# Side-chain swaps in a minibinder against an ABC transporter

The target was an ABC transporter from Alcanivorax hongdengensis, possibly a single domain of it. Its site comprised an exposed strand, neighbouring strands and loops, and flanking helices bearing acidic and hydrophobic side chains.

Target sequence: MDEAERCHRLAILQRGRLMTEGSPEQLKHELPAVPLLVQTPTPRKAQQVIRDLDGVFSSVQIGASLRVLVTEADRQQTIDQALRRAGINASVAPTDANLEDVFVAATHHQQAREGQPS

Starting 63-residue minibinder: DMRPFYDLGEELRRARERVRRYPTVTLEADGKTYIAERAEMPNAILIRDAANPDRPPYLIAVN

The binder's fourth strand paired with the target backbone along R9, A11 and L13. Its first helix lay against target L18 and E21, and a loop reached target E3 and F103. All structures and binding changes described here were predicted by computation, and none was observed experimentally. Each mutant was built on the current lead, initially the starting design, and compared with it.

## L59R

Binder L59, in the fourth strand, touched target E3, C7 and L10 and shared backbone hydrogen bonds with R9 and A11. According to the prediction, the L59R mutant bound worse than the current lead. It could not be placed reliably on the target, perhaps because a charged group suited this largely nonpolar pocket poorly.

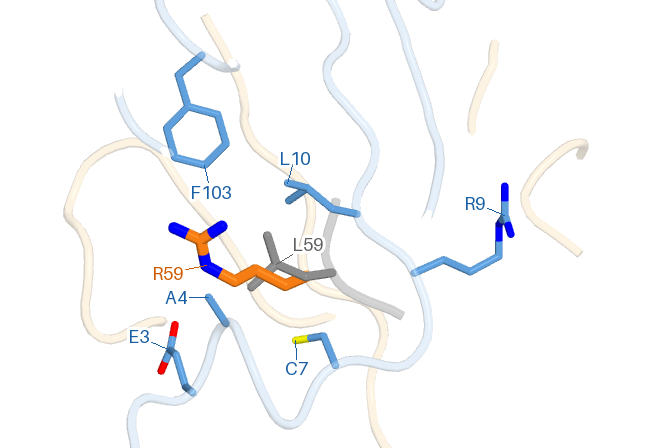
Binder swap L59R near target E3, C7, L10 and F103, with the old side chain gray, the new one orange and target residues blue. Only one of the repeated predictions is pictured each time, with dashes for its possible hydrogen bonds; only those that persist from model to model count as bonds in the text.

## N63Q

The binder's terminal N63 was hydrogen-bonded, backbone to backbone, to target L13. N63Q was predicted to be binding-neutral. Glutamine kept that bond and reached target I12, apparently to little effect, and the swap was not retained.

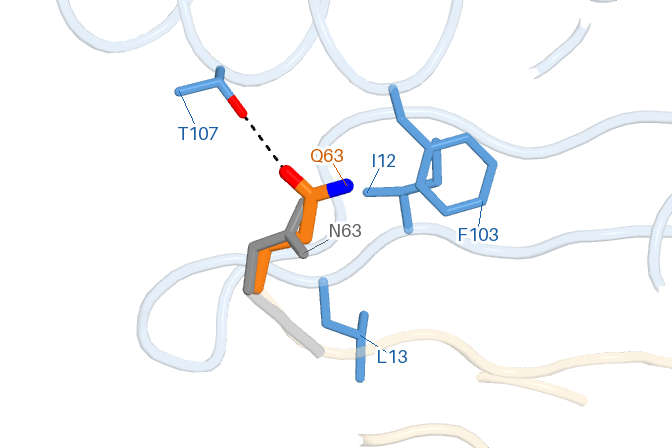
Binder swap N63Q with target I12, L13, F103 and T107.

## Y58F

Binder Y58, in the fourth strand, rested against target H8 and R9. Here Y58F kept modelled binding steady. Phenylalanine held the same contacts, suggesting that the ring sufficed in this setting, and binder Y6 gained a hydrogen bond to target E21. The starting design remained the lead.

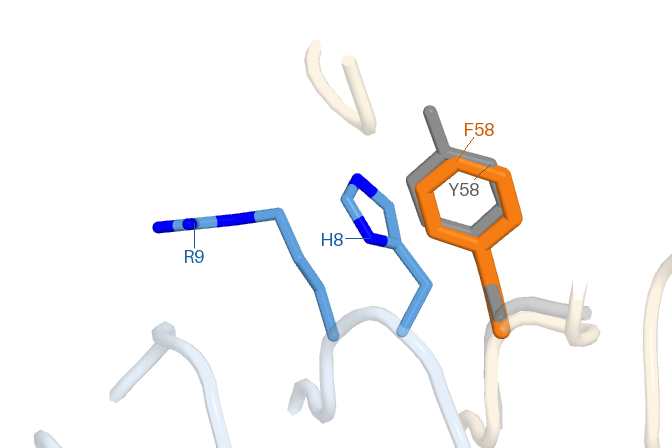
Binder swap Y58F with target H8 and R9.

## M41R

Binder loop residue M41 touched target M1 and F103 and made a backbone hydrogen bond to E3. The model suggested that M41R left affinity far higher than before. Arginine stayed against target F103 and formed a salt bridge with E100, so it probably served as both a greasy stem and a complementary charge. Among other shifts, binder Y6 bonded to target E21 and binder L59 reached target F103. This mutant became the current lead.

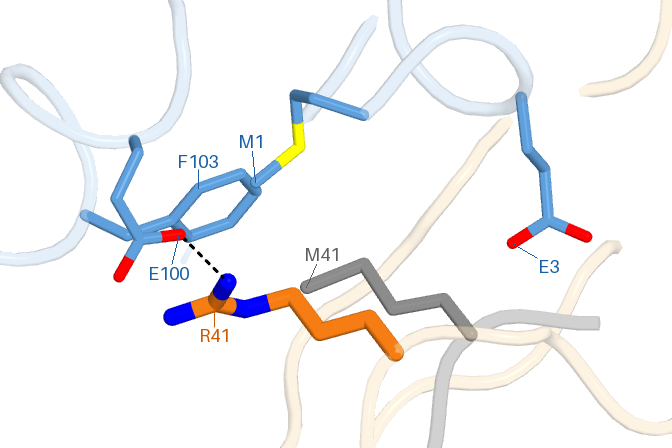
Binder swap M41R with target M1, E3, E100 and F103.

## L46V, L59M and N63D

Binder L46, in the third strand, touched target E3, while binder L59 now sat among target A4, C7, L10 and F103. Binder N63 bonded to target Q14 and the backbone of L13 and R15. According to the prediction, the L46V, L59M and N63D mutant bound worse than the current lead. Valine scarcely reached target E3, methionine exchanged F103 for E3, and aspartate lost the R15 bond. Any of these could have contributed.

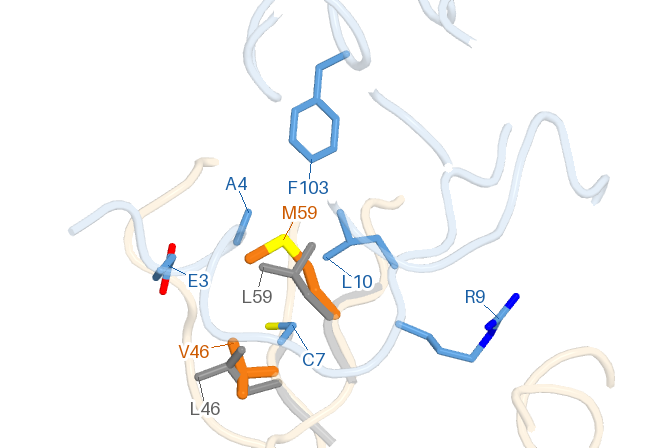
Binder swaps L59M and L46V with target E3, A4, C7, L10 and F103.

## Y58F on the M41R background

In the current lead, binder Y58 still lay against target H8 and R9. Y58F was a predicted loss for binding. The ring kept only target R9, while binder M2 left that residue and binder L46 left target E3. The cost of removing the hydroxyl thus seemed to depend on the surrounding interface.

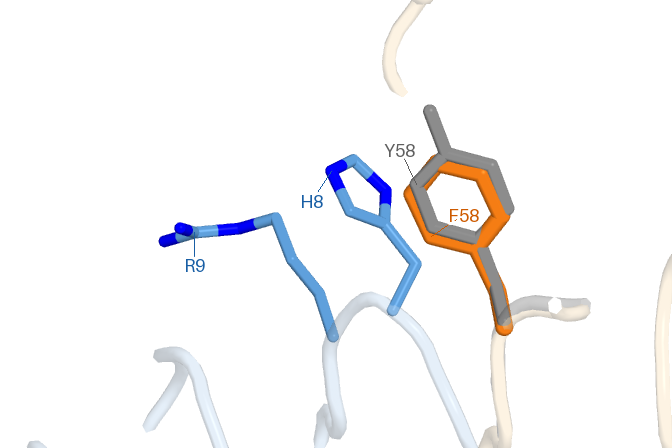
Binder swap Y58F beside target H8 and R9.

## M2F

Binder M2, in the first helix, contacted target R9, A11 and E21. Here M2F lowered computed binding. Phenylalanine added target L10, but binder Y6 lost its bond to target E21, and the fourth strand lost contact with target I12 and F103. Accommodating the ring may have cost more than it returned.

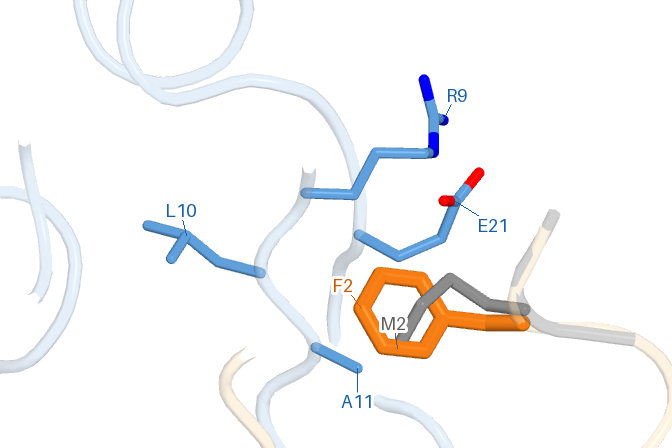
Binder swap M2F with target R9, L10, A11 and E21.

## N63Q on the M41R background

Binder N63 engaged target L13, Q14 and R15 in the current lead. The model suggested that N63Q left affinity lower than before. Glutamine reached target I12 and T107 but gave up Q14 and R15. The starting design had lacked those latter contacts, which may explain why the same swap had been neutral there.

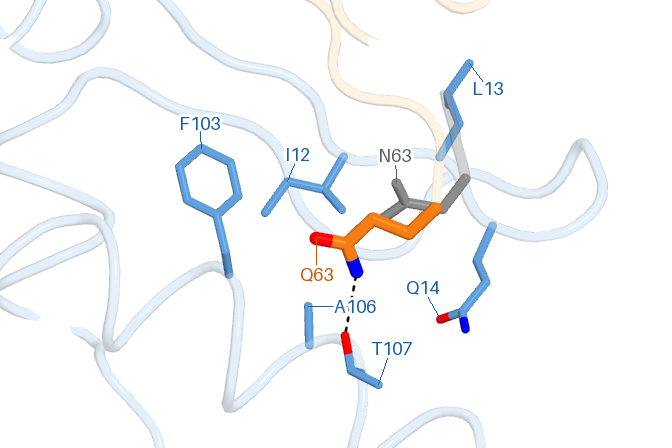
Binder swap N63Q with target I12, L13, Q14 and T107.

## E40R, Y58N and L59A

Binder loop residue E40 lay against target E3 despite their like charges. Binder Y58 covered target H8 and R9, and binder L59 filled the neighbouring pocket. According to the prediction, the E40R, Y58N and L59A mutant bound far worse than the current lead. Arginine kept the contact with target E3, asparagine replaced ring packing with a bond to the R9 backbone, and the alanine side chain reached only C7. Lost packing plausibly outweighed any relief of repulsion, although the swaps were not separated.

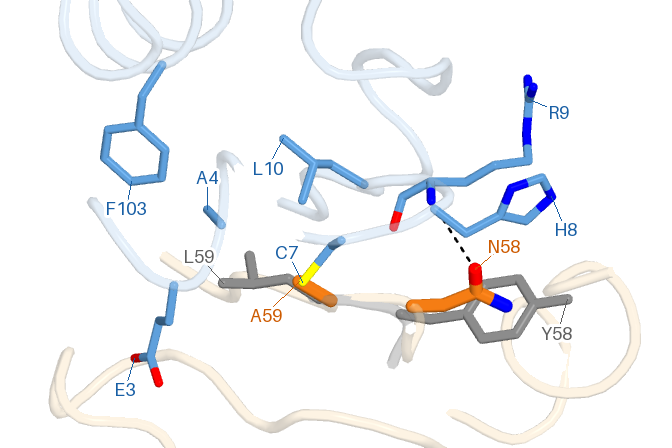
Binder swaps L59A and Y58N with target A4, C7, H8, R9, L10 and F103.

## A39G

Binder A39, in a loop, only grazed target E3. A39G was a large predicted loss for binding. Glycine was similarly peripheral, and binder L59 shifted from target F103 toward E3. The contacts explained little, though glycine may have loosened the loop carrying binder R41.

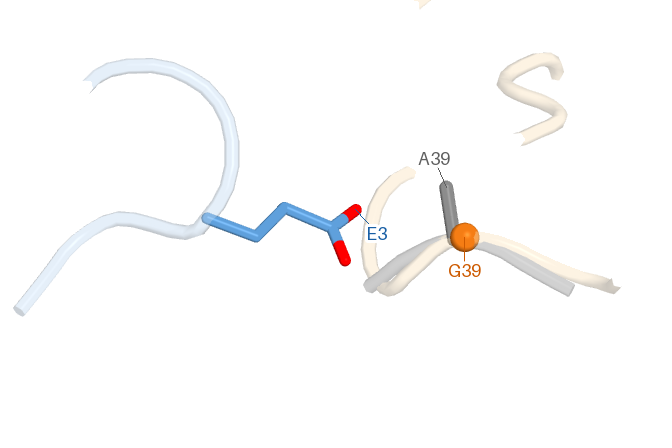
Binder swap A39G with target E3.

## L12M

Binder L12, in the second helix, made marginal contact with target L13. Here L12M lowered predicted binding. Methionine found no lasting partner, and the binder's C-terminal end lost contacts with target I12, Q14 and R15, suggesting an indirect effect through the binder's own packing.

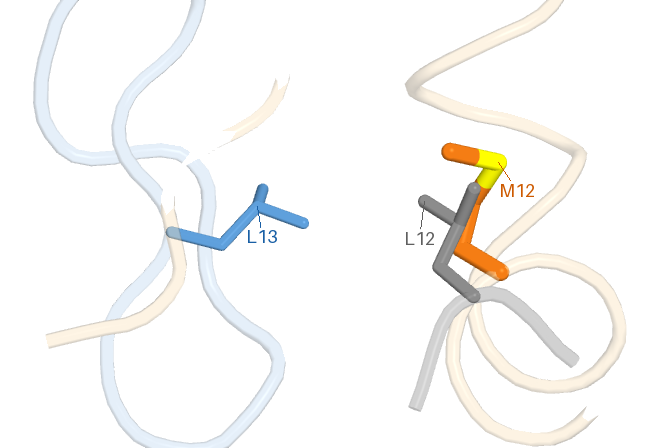
Binder swap L12M with target L13.

## L46Y, V62Y and N63R

Binder L46 touched target E3, binder V62 in the fourth strand brushed target L13, and binder N63 bonded to target L13, Q14 and R15. The model suggested that L46Y, V62Y and N63R together left affinity far lower than before. No dependable bound arrangement emerged. The larger side chains may have crowded the interface, but none could be singled out.

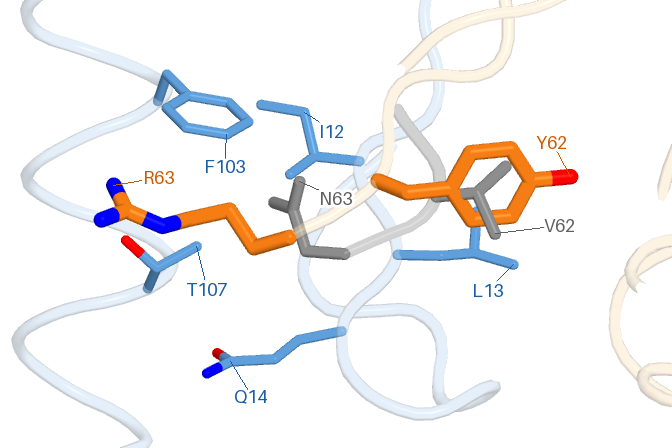
Binder swaps N63R and V62Y with target I12, L13, Q14 and T107.

## L46R

Binder L46 offered a nonpolar surface to the acidic target E3. According to the prediction, the L46R mutant bound far worse than the current lead. This was despite new salt bridges from arginine to target E3 and from binder E40 to target R6. Binder L59 lost target F103, and the ion pairs perhaps failed to repay disturbed packing and the cost of shedding water.

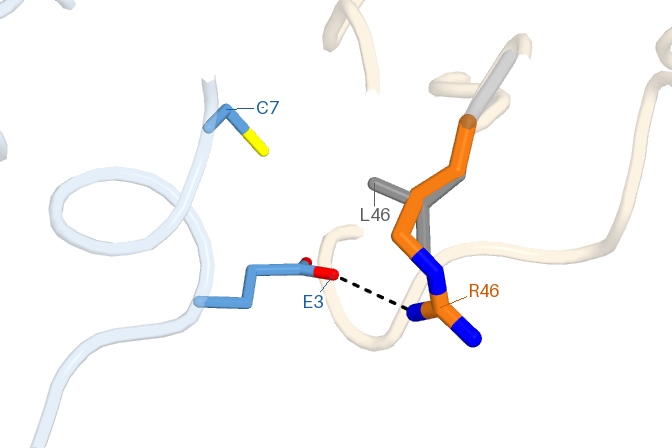
Binder swap L46R with target E3 and C7.

## V62W

Binder V62 only just reached target L13. V62W was a predicted gain for binding. Tryptophan settled against that leucine, and binder N63 bonded to target T107. Covering the hydrophobic side chain probably outweighed contacts lost with target I12, R15 and F103. This mutant, carrying M41R and V62W, became the current lead.

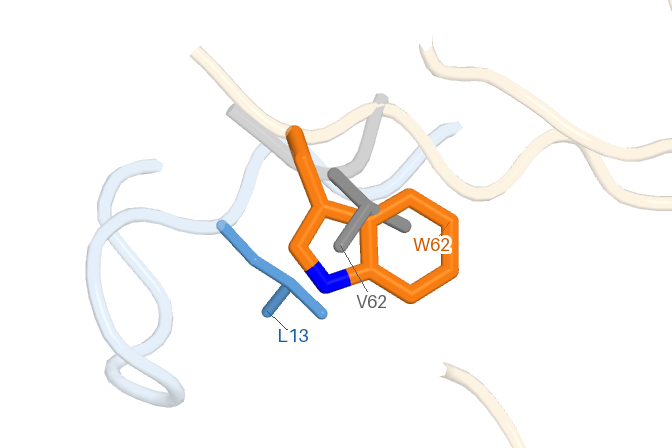
Binder swap V62W with target L13.

## M2F, Y6F and R13K

In the first helix, binder M2 touched target R9 and E21, while binder Y6 touched target L18 and bonded to E21. Binder R13, in the second helix, had no consistent target partner. Here M2F, Y6F and R13K together raised modelled binding, and all were carried forward.

Binder F2 added target L10 and A11, binder F6 traded the bond to target E21 for contact with L13, and binder K13 stayed off the interface. Because M2F alone had been unfavorable earlier, its ring may have needed binder F6 or W62 to fit well, but no single swap could be credited.

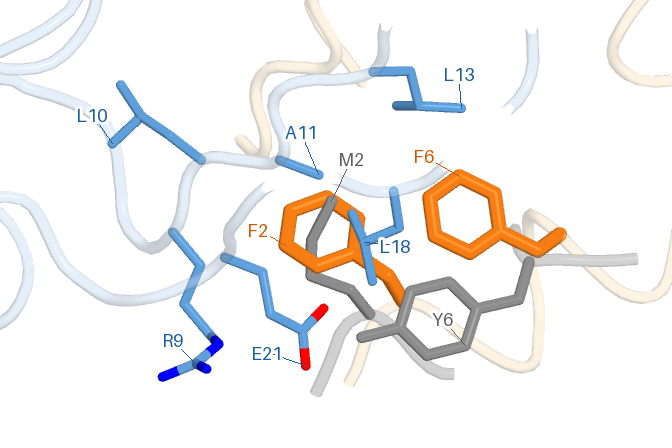
Binder swaps M2F and Y6F with target R9, L10, A11, L13, L18 and E21.

## A39K

Binder A39 remained at the fringe of target E3. The model suggested that A39K left affinity far lower than before. The complex was too uncertain for contacts to be read. With glycine also unfavorable, the loop may have required a residue that was small without being too flexible.

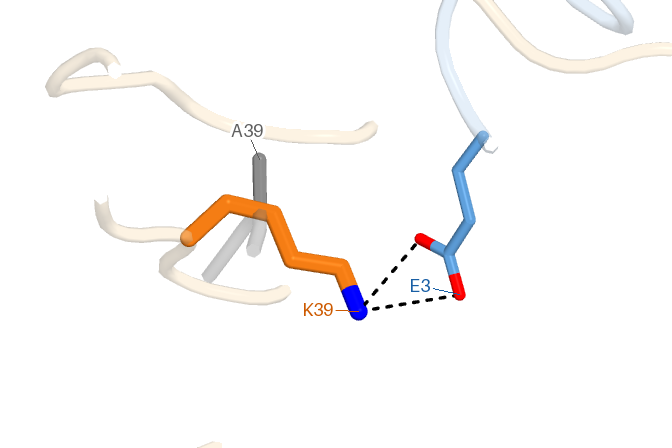
Binder swap A39K with target E3.

## F2L

Binder F2 lay across target R9, L10, A11 and E21. According to the prediction, the F2L mutant bound far worse than the current lead. Leucine kept target A11 and E21 but lost R9 and L10, suggesting that the broad aromatic ring mattered in this background.

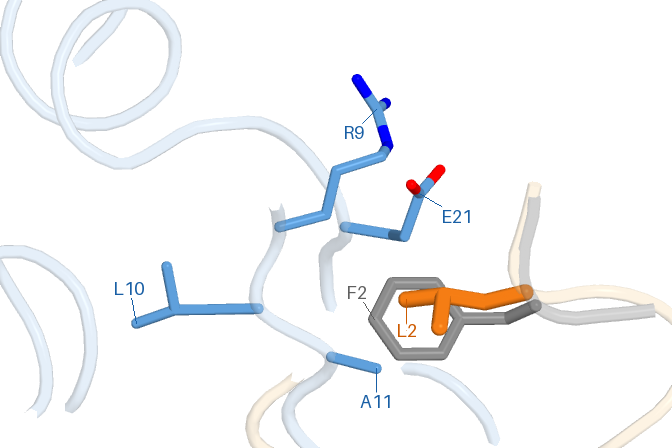
Binder swap F2L with target R9, L10, A11 and E21.

## The final design

The best design carried M2F, Y6F, R13K, M41R and V62W. It was predicted to bind far better than the start, through a confidently modelled interface.

Final sequence: DFRPFFDLGEELKRARERVRRYPTVTLEADGKTYIAERAERPNAILIRDAANPDRPPYLIAWN

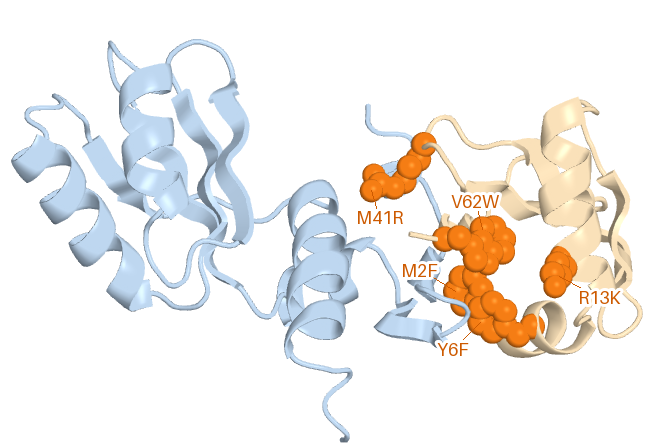
The whole final complex, with the target pale blue, the binder pale orange and side chains that differ from the start as orange spheres.

## What this target wanted from a binder

The predictions favored backbone pairing from binder P57, L59, A61 and N63 to the target stretch from H8 to L13. Along this segment they preferred tyrosine at binder position 58 over target H8 and R9, leucine at 59 in the pocket by target C7 and L10, tryptophan at 62 on target L13, and asparagine at 63.

On one flank they favored arginine at binder position 41, spanning target F103 and E100. On the other they favored phenylalanines at binder positions 2 and 6, introduced together, over the target's strands.

They disfavored replacing binder L12, A39 or L46, and placing positive charge at binder positions 39, 46 or 59 despite the nearby target E3. Swaps at binder positions 2, 58 and 63 fared differently as their surroundings changed, so their predicted effects would need rechecking in each new lead.